Designing a minibinder against a MarR family regulator

Target, a MarR family transcriptional regulator from Alphaproteobacteria: MQVFGAHYDGCCHLRATDALLAPRLHLDLSDYLPYLINRVGSALVTRFSGQALAGTRLNIATWRVLAALSSKAPLRQIDIAEITSTEVSTMSRLVTRLVHMGLVSRTRSTRSNREVVVDLTPKAAALVAQLIPIAEELQATAMQGLSKQELALVKRALRRMHENLTRAQA

Starting minibinder, 83 residues: MTDEQLDRLVDRLLEVYARSGGDPDDPEAAAEALRIVREFAARHGLPAERVTEDKVRFLMEAFRRMGVRPGDGYRAFRRRAAR

The two are predicted to dock like this:
């Protein structure tokens, strides 16, 4: 005998609201925005790693350092960490690895060894020039079926959400 | 692409940069560098049509910023810059 639900399977006057007498806690992941964001991000990383980074010595973390430098080099090491949302100690290790690979150079301030400035070598600039087109192609694939207006809205919303989550509390 | 293939690409581009007299804005050098980078991309199954002049100019500026002299090989430049 069914005593819940909105259906009349062998029962008379059950109302849909009767199914709510025992509250439940759940999160519908398919409609949960952070989960949707993570799924898109994971798919992009998987595709980029397979199409662009396979056969190189780069991984997504070192690639993100190079990508940040490609748009605005040279940068302080601390600024790269902020741009890539990477912890400072992790960023120091990534930069050291990239120096050993011949892909970046670093310079210390004459007054402070903690102020490290990083730039791309010509080898890294050549590599980035080859890999950015793949990133552009993947973005175009992800945008299929979206209007320019929808894409602009998505980008604006994501920037606002990042600001909300990183704003210092007053 | 292999590290050796990338090194050879950089050496070819350095020759173009050197023929320009170290001018990253030289239009003949930019056009030749663009052809070289696109040919490399096509040979490796990469989207050659998305390689644009701005990416090539970015690359040529990297030679200038790092103080690469006309006539240097990339490996010779790296040895001088290692510190």
């Amino acid at each position: 005998m069914q005593v819940f639900g909105a259906h009349y399977d062998g029962c008379c006057h059950l109302r849909a609201t009767d199914a709510l007498l025992a509250p439940r806690l759940h999160l519908d992941l398919s409609d949960y925005l952070p989960y949707l964001i993570n799924r898109v991000g994971s798919a992009l990383v998987t595709r980029f790693s397979g199409q662009a980074l396979a056969g190189t010595r780069l991984n997504i973390a070192t690639w993100r350092v190079l990508a940040a430098l490609s748009s605005k080099a040279p940068l302080r090491q601390i600024d790269i960490a902020e741009i890539t949302s990477t912890e400072v100690s992790t960023m120091s290790r990534l930069v050291t690895r990239l120096v050993h690979m011949g892909l970046v150079s670093r310079t210390r301030s004459t007054r402070s060894n903690r102020e490290v400035v990083v730039d791309l070598t010509p080898k890294a600039a050549a590599l980035v020039a080859q890999l950015i087109p793949i990133a552009e192609e993947l973005q175009a694939t992800a945008m299929q079926g979206l209007s320019k207006q929808e894409l602009a809205l998505v980008k604006r919303a994501l920037r606002r959400m990042h600001e909300n989550l990183t704003r210092a509390q007053a | 692409m292999t590290d050796e293939q990338l090194d050879r690409l950089v050496d070819r581009l350095l020759e173009v940069y050197a023929r320009s007299g170290g001018d990253p804005d030289d239009p003949e050098a930019a056009a030749e560098a663009l052809r070289i980078v696109r040919e490399f991309a096509a040979r490796h199954g990469l989207p050659a049509e998305r390689v644009t002049e701005d990416k090539v100019r970015f690359l040529m500026e990297a030679f200038r910023r790092m103080g690469v002299r006309p006539g240097d090989g990339y490996r010779a430049f790296r040895r001088r810059a290692a510190r």

The site centers on the target's helical stretch from Pro122 to Glu137. Its surface mixes nonpolar residues (Pro122, Ala125, Ala126, Ala129, Pro133) with polar Gln130, and has Asp119 and Lys123 at one end and Glu136 and Glu137 at the other. All structures and outcomes here are computed predictions, with no experimental check. Every change is made in the binder, and each variant is compared with the reference, the best design up to that point.

Phe63Ile, in helix 3, leaves predicted binding about unchanged. Both side chains rest on target Pro122, which suggests that this contact does not need an aromatic ring. The starting design remains the reference.

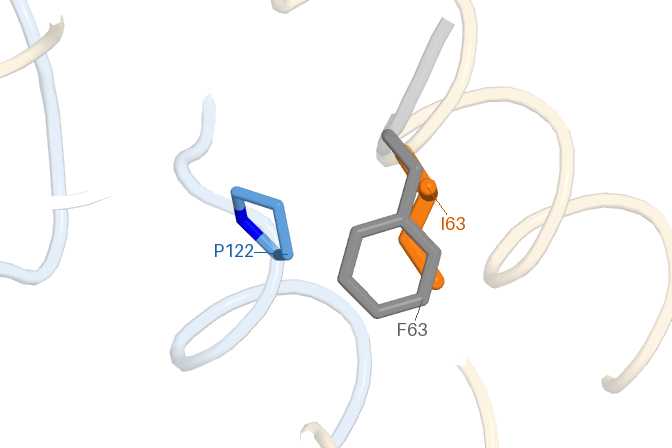
Phe63Ile beside target Pro122, with the old side chain gray, the new one orange and the target blue. Throughout, dashed lines are the polar contacts of just the one model drawn; the text counts only contacts that most of the models share.

Lys55Gly, also in helix 3, is predicted to be harmful and is dropped. Lysine lies against target Ile132 and Pro133 and forms a salt bridge with Glu136, while glycine only grazes target Ala129. The lost packing and charge pairing probably matter, and glycine may also destabilize the helix.

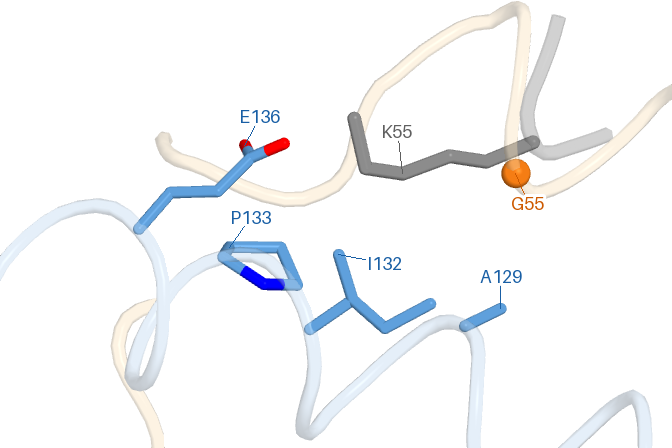
Lys55Gly with target Ala129, Ile132, Pro133 and Glu136.

Val51Ile, in the loop before helix 3, improves predicted binding and becomes the reference. Valine lightly touches target Ala129 and Pro133, and isoleucine extends that light contact to Gln130. Elsewhere, binder Ala62 now meets target Pro122, and binder Met66 meets target Ser105. The extra carbon may adjust how the binder sits, since the local contacts explain little.

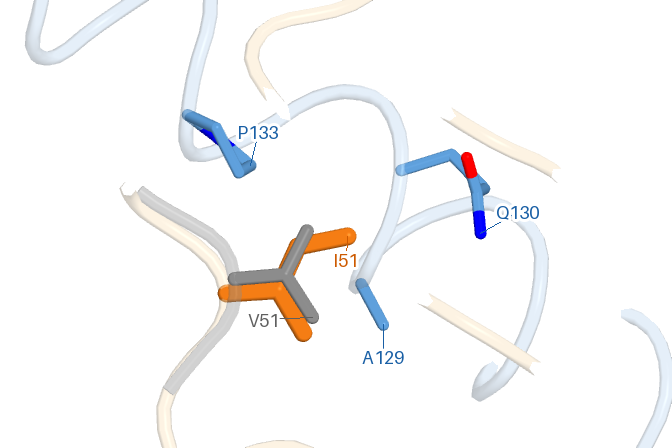
Val51Ile with target Ala129, Gln130 and Pro133.

Leu59Ile, in helix 3, is computed to be strongly favorable and is carried forward. Leucine covers target Ala125 and Ala126, and isoleucine reaches Ala129 as well. The two are the same size, so the likely cause is shape: branching near the backbone may fit this flat alanine patch better. Other contacts also shift, and binder Arg50 gains a salt bridge to target Glu137.

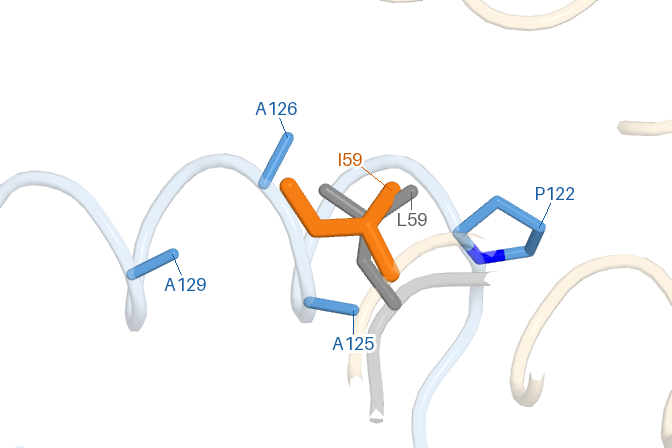
Leu59Ile with target Pro122, Ala125, Ala126 and Ala129.

With Val37Phe/Arg50Phe/Phe58Ile/Met66Arg, predicted binding is greatly reduced. The binder adopts a different pose. Its residue 58 leaves target Ser70, Leu120 and Ala125 for Gln51, Ile134 and Glu137. Binder residue 50 loses its salt bridges to the target's glutamates, and the new Arg66 pairs with target Glu137, far from the Pro122 patch that methionine covered. Relocating a positive charge may encourage the move, but no single change can be blamed, and none is kept.

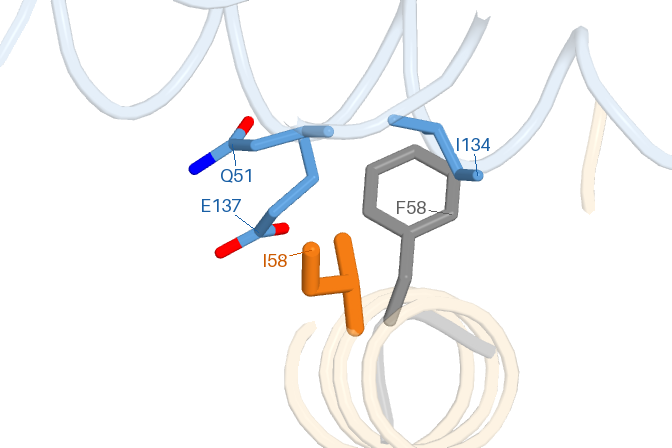
Phe58Ile with target Gln51, Ile134 and Glu137, the old binder laid onto the new pose.

Asp3Ala/Phe40Gln/Glu49Asn/Phe63Ile is inferior by the score and is set aside. Binder residue 3 loses its salt bridge to target Lys123, and residue 40 keeps only a faint contact with target Gln130. Binder Ala62 and Phe77 also leave target Pro122. Together these losses may outweigh any relief from removing the negative charge of binder Glu49 near target Glu137.

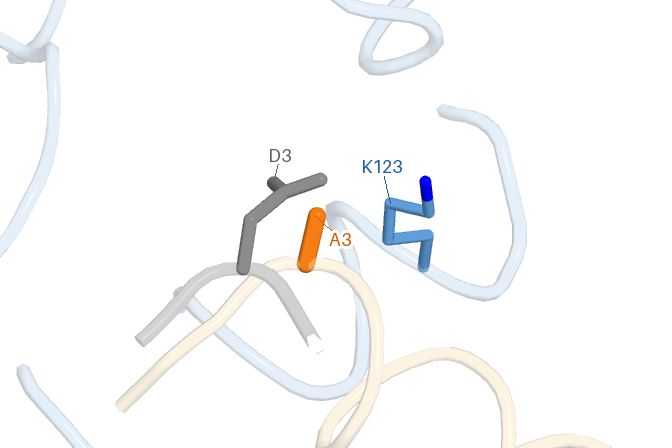
Asp3Ala with target Lys123.

Asp3Tyr, in helix 1, is predicted to be harmless but brings no clear gain, so the reference stays. In place of the salt bridge to target Lys123, tyrosine forms a hydrogen bond to the backbone of target Thr56 and lies against that residue, Arg57, Met101, Leu103 and Lys123. The broader contact appears only to make up for the lost charge pair.

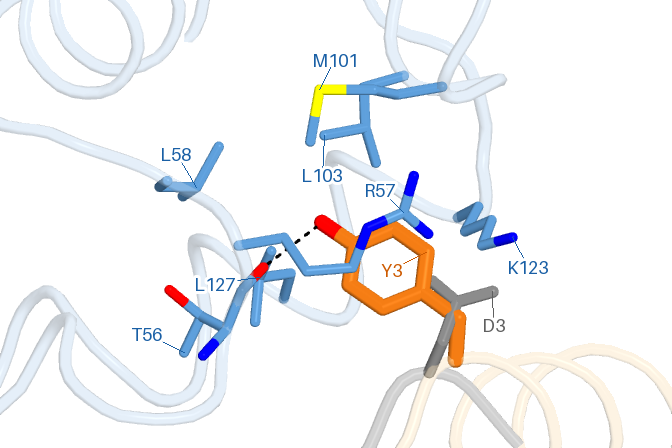
Asp3Tyr with target residues including Thr56, Arg57, Met101, Leu103 and Lys123.

Ile59Met is computed to be strongly unfavorable, and isoleucine is retained. Methionine still contacts target Ala126 and Ala129 but loses Ala125. Of the three residues seen here, only isoleucine spans the whole alanine patch, which supports the idea that shape matters more than hydrophobicity alone.

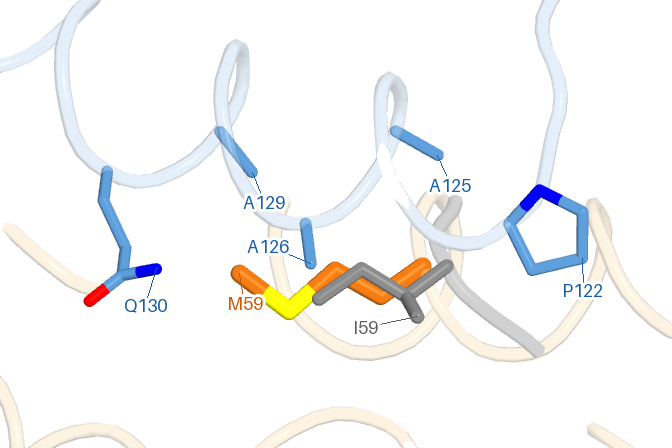
Ile59Met with target Pro122, Ala125, Ala126, Ala129 and Gln130.

Arg8Ala/Val37Ser/Met66Phe/Phe77Trp is superior by the score, and all four changes enter the reference. In helix 3, Phe66 keeps methionine's contacts with target Asp119, Leu120 and Pro122 and adds Ser105 and Thr121. In helix 2, Ser37 makes a backbone hydrogen bond to target Gln130, where valine had simply rested against it. Binder Trp77 stays on target Pro122, and binder residue 8 has no lasting target contact in either form. The wider aromatic surface and the hydrogen bond are plausible contributors, though neither is tested alone.

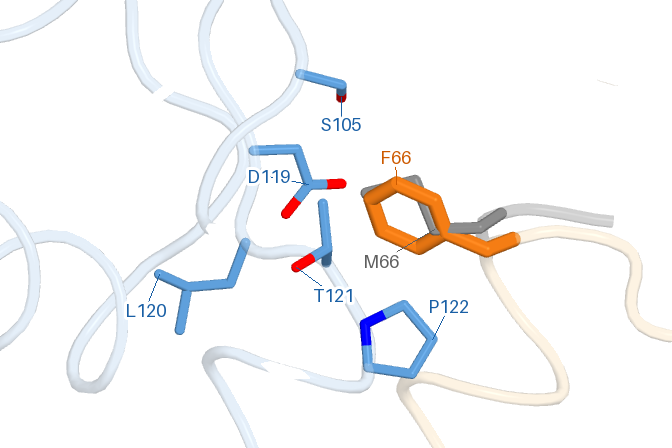
Met66Phe with target Ser105, Asp119, Leu120, Thr121 and Pro122.

After Leu13Ile, in helix 1, predicted binding is essentially unchanged, and leucine stays. Leucine only brushes target Ala126 and isoleucine makes no consistent contact, so there seems to be little at stake for the interface.

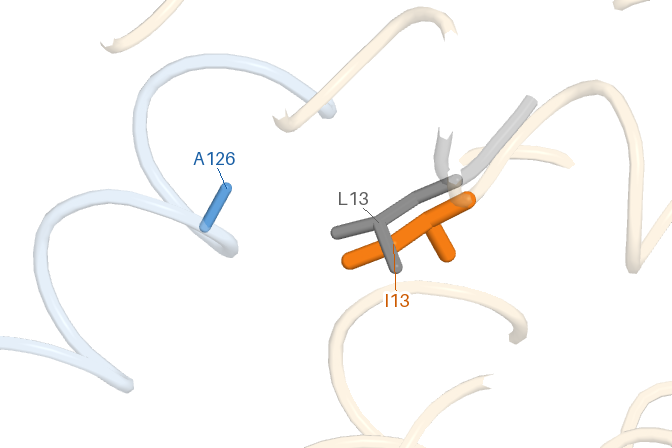
Leu13Ile with target Ala126.

Val10Asn, a turn earlier in the same helix, reduces predicted binding and is discarded. Valine sits against target Lys123, whereas asparagine only skims Pro122, Lys123 and Ala126. A polar amide is probably a poorer partner for the lysine's hydrocarbon stem and its nonpolar neighbors.

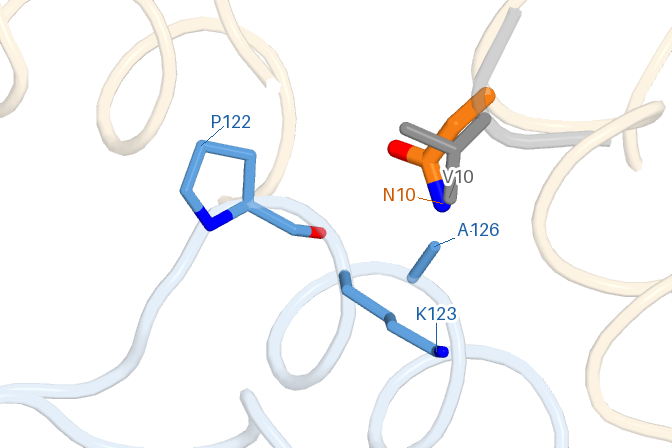
Val10Asn with target Pro122, Lys123 and Ala126.

Asp7Glu, also in helix 1, is computed to be neutral and is not adopted. Both acids form a salt bridge with target Lys123, and the longer glutamate also leans on it. Charge seems to count for more than length here.

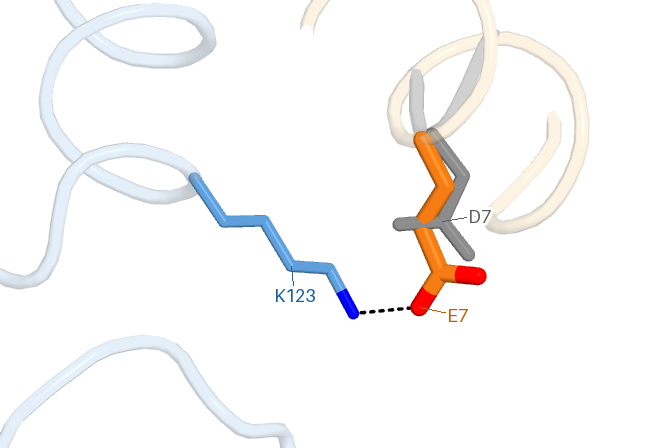
Asp7Glu with target Lys123.

Ala41Leu, in helix 2, is predicted to be harmful, so alanine remains. Alanine just reaches target Gln130, while leucine presses against both Gln130 and Pro133. Although new contacts appear elsewhere, binder Ser37 loses its hydrogen bond to target Gln130 and binder Leu46 loses contact with the same residue. The larger side chain seems to crowd out the glutamine's existing partners.

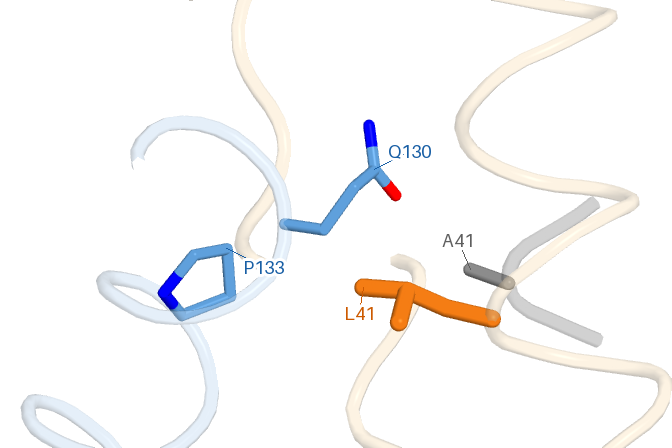
Ala41Leu with target Gln130 and Pro133.

Phe58Leu, in helix 3, is about level with the reference by the score and is not kept. Leucine meets the same target residues as phenylalanine, namely Ser70, Leu120 and Ala125, so a smaller nonpolar side chain appears sufficient.

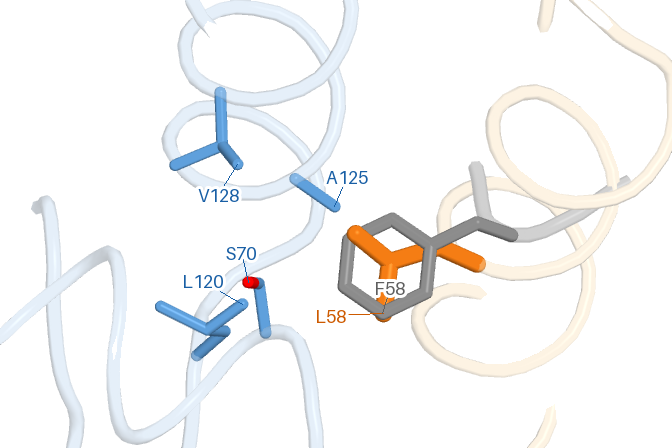
Phe58Leu with target Ser70, Leu120, Ala125 and Val128.

Ala41Val sharply reduces predicted binding and is rejected. Like leucine, valine makes firmer contact with target Gln130 while binder Ser37 and Leu46 lose their interactions with it. The contacts do not explain the size of the drop, though valine's branching near the backbone may be awkward in a tight helical position.

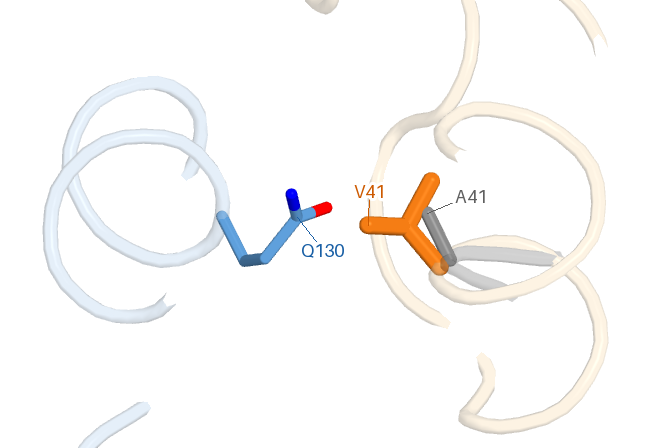
Ala41Val with target Gln130.

Met1Ser/Thr2His/Pro47Tyr/Arg50Leu is computed to be unfavorable, and the reference holds. At the binder's N-terminus, serine gives up methionine's contacts with target Leu127, Gln130 and Leu131, and histidine makes only glancing ones. In the loop after helix 2, Tyr47 adds target Glu137 to proline's contacts, but Leu50 loses target Glu136, as does the salt bridge from binder Lys55. Lost packing and weaker charge pairing could both contribute.

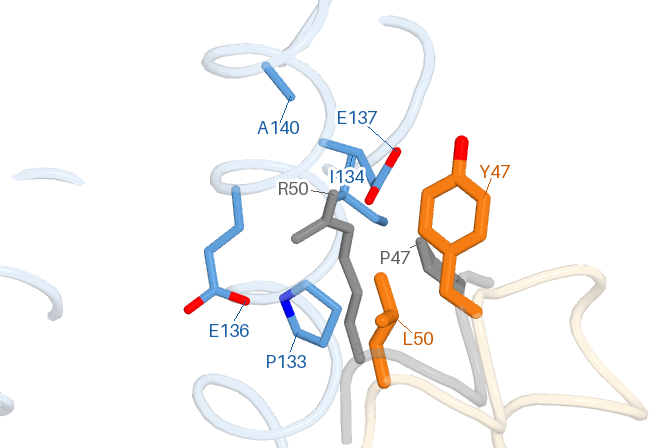
Pro47Tyr and Arg50Leu with target Pro133, Ile134, Glu136, Glu137 and Ala140.

The best design overall carries Arg8Ala/Val37Ser/Val51Ile/Leu59Ile/Met66Phe/Phe77Trp. Its predicted binding is greatly improved over the start, and its interface is modelled with confidence.

Final sequence: MTDEQLDALVDRLLEVYARSGGDPDDPEAAAEALRISREFAARHGLPAERITEDKVRFIMEAFRRFGVRPGDGYRAWRRRAAR

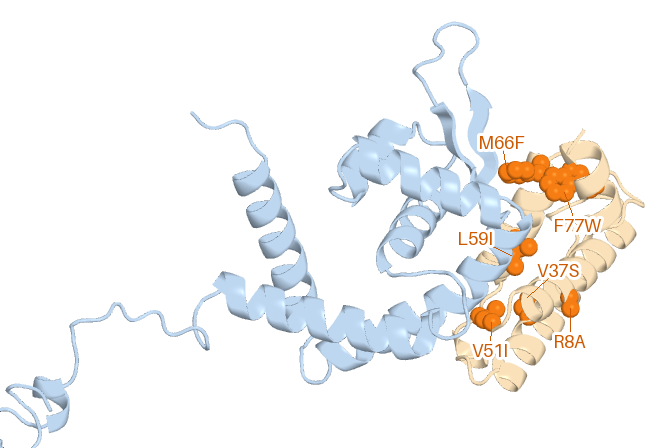
The final complex, with the target pale blue, the binder pale orange and the side chains that differ from the start as orange spheres.

Against this target, the predictions favor a closely fitted nonpolar center. The clearest preference is for isoleucine at binder position 59, spanning target Ala125, Ala126 and Ala129, and isoleucine also helps at binder position 51. Target Pro122 is best covered by hydrophobic side chains, including binder Phe66 and Trp77, although these two are supported only as part of a combined change. Binder positions 58 and 63 tolerate leucine and isoleucine, respectively. Around target Gln130, the predictions favor a small alanine at binder position 41, which appears to leave room for binder Leu46 and the backbone hydrogen bond from Ser37.

At the edges, the favored designs match the target's charges. Binder Lys55 and Arg50 face target Glu136 and Glu137, while target Lys123 is met by either acid at binder position 7, nonpolar Val10, and aspartate or tyrosine at position 3. The predictions argue against giving the binder a larger residue at 41, methionine at 59, glycine at 55 or asparagine at 10, and against combined changes that strip away existing packing and salt bridges, even when new contacts appear in their place.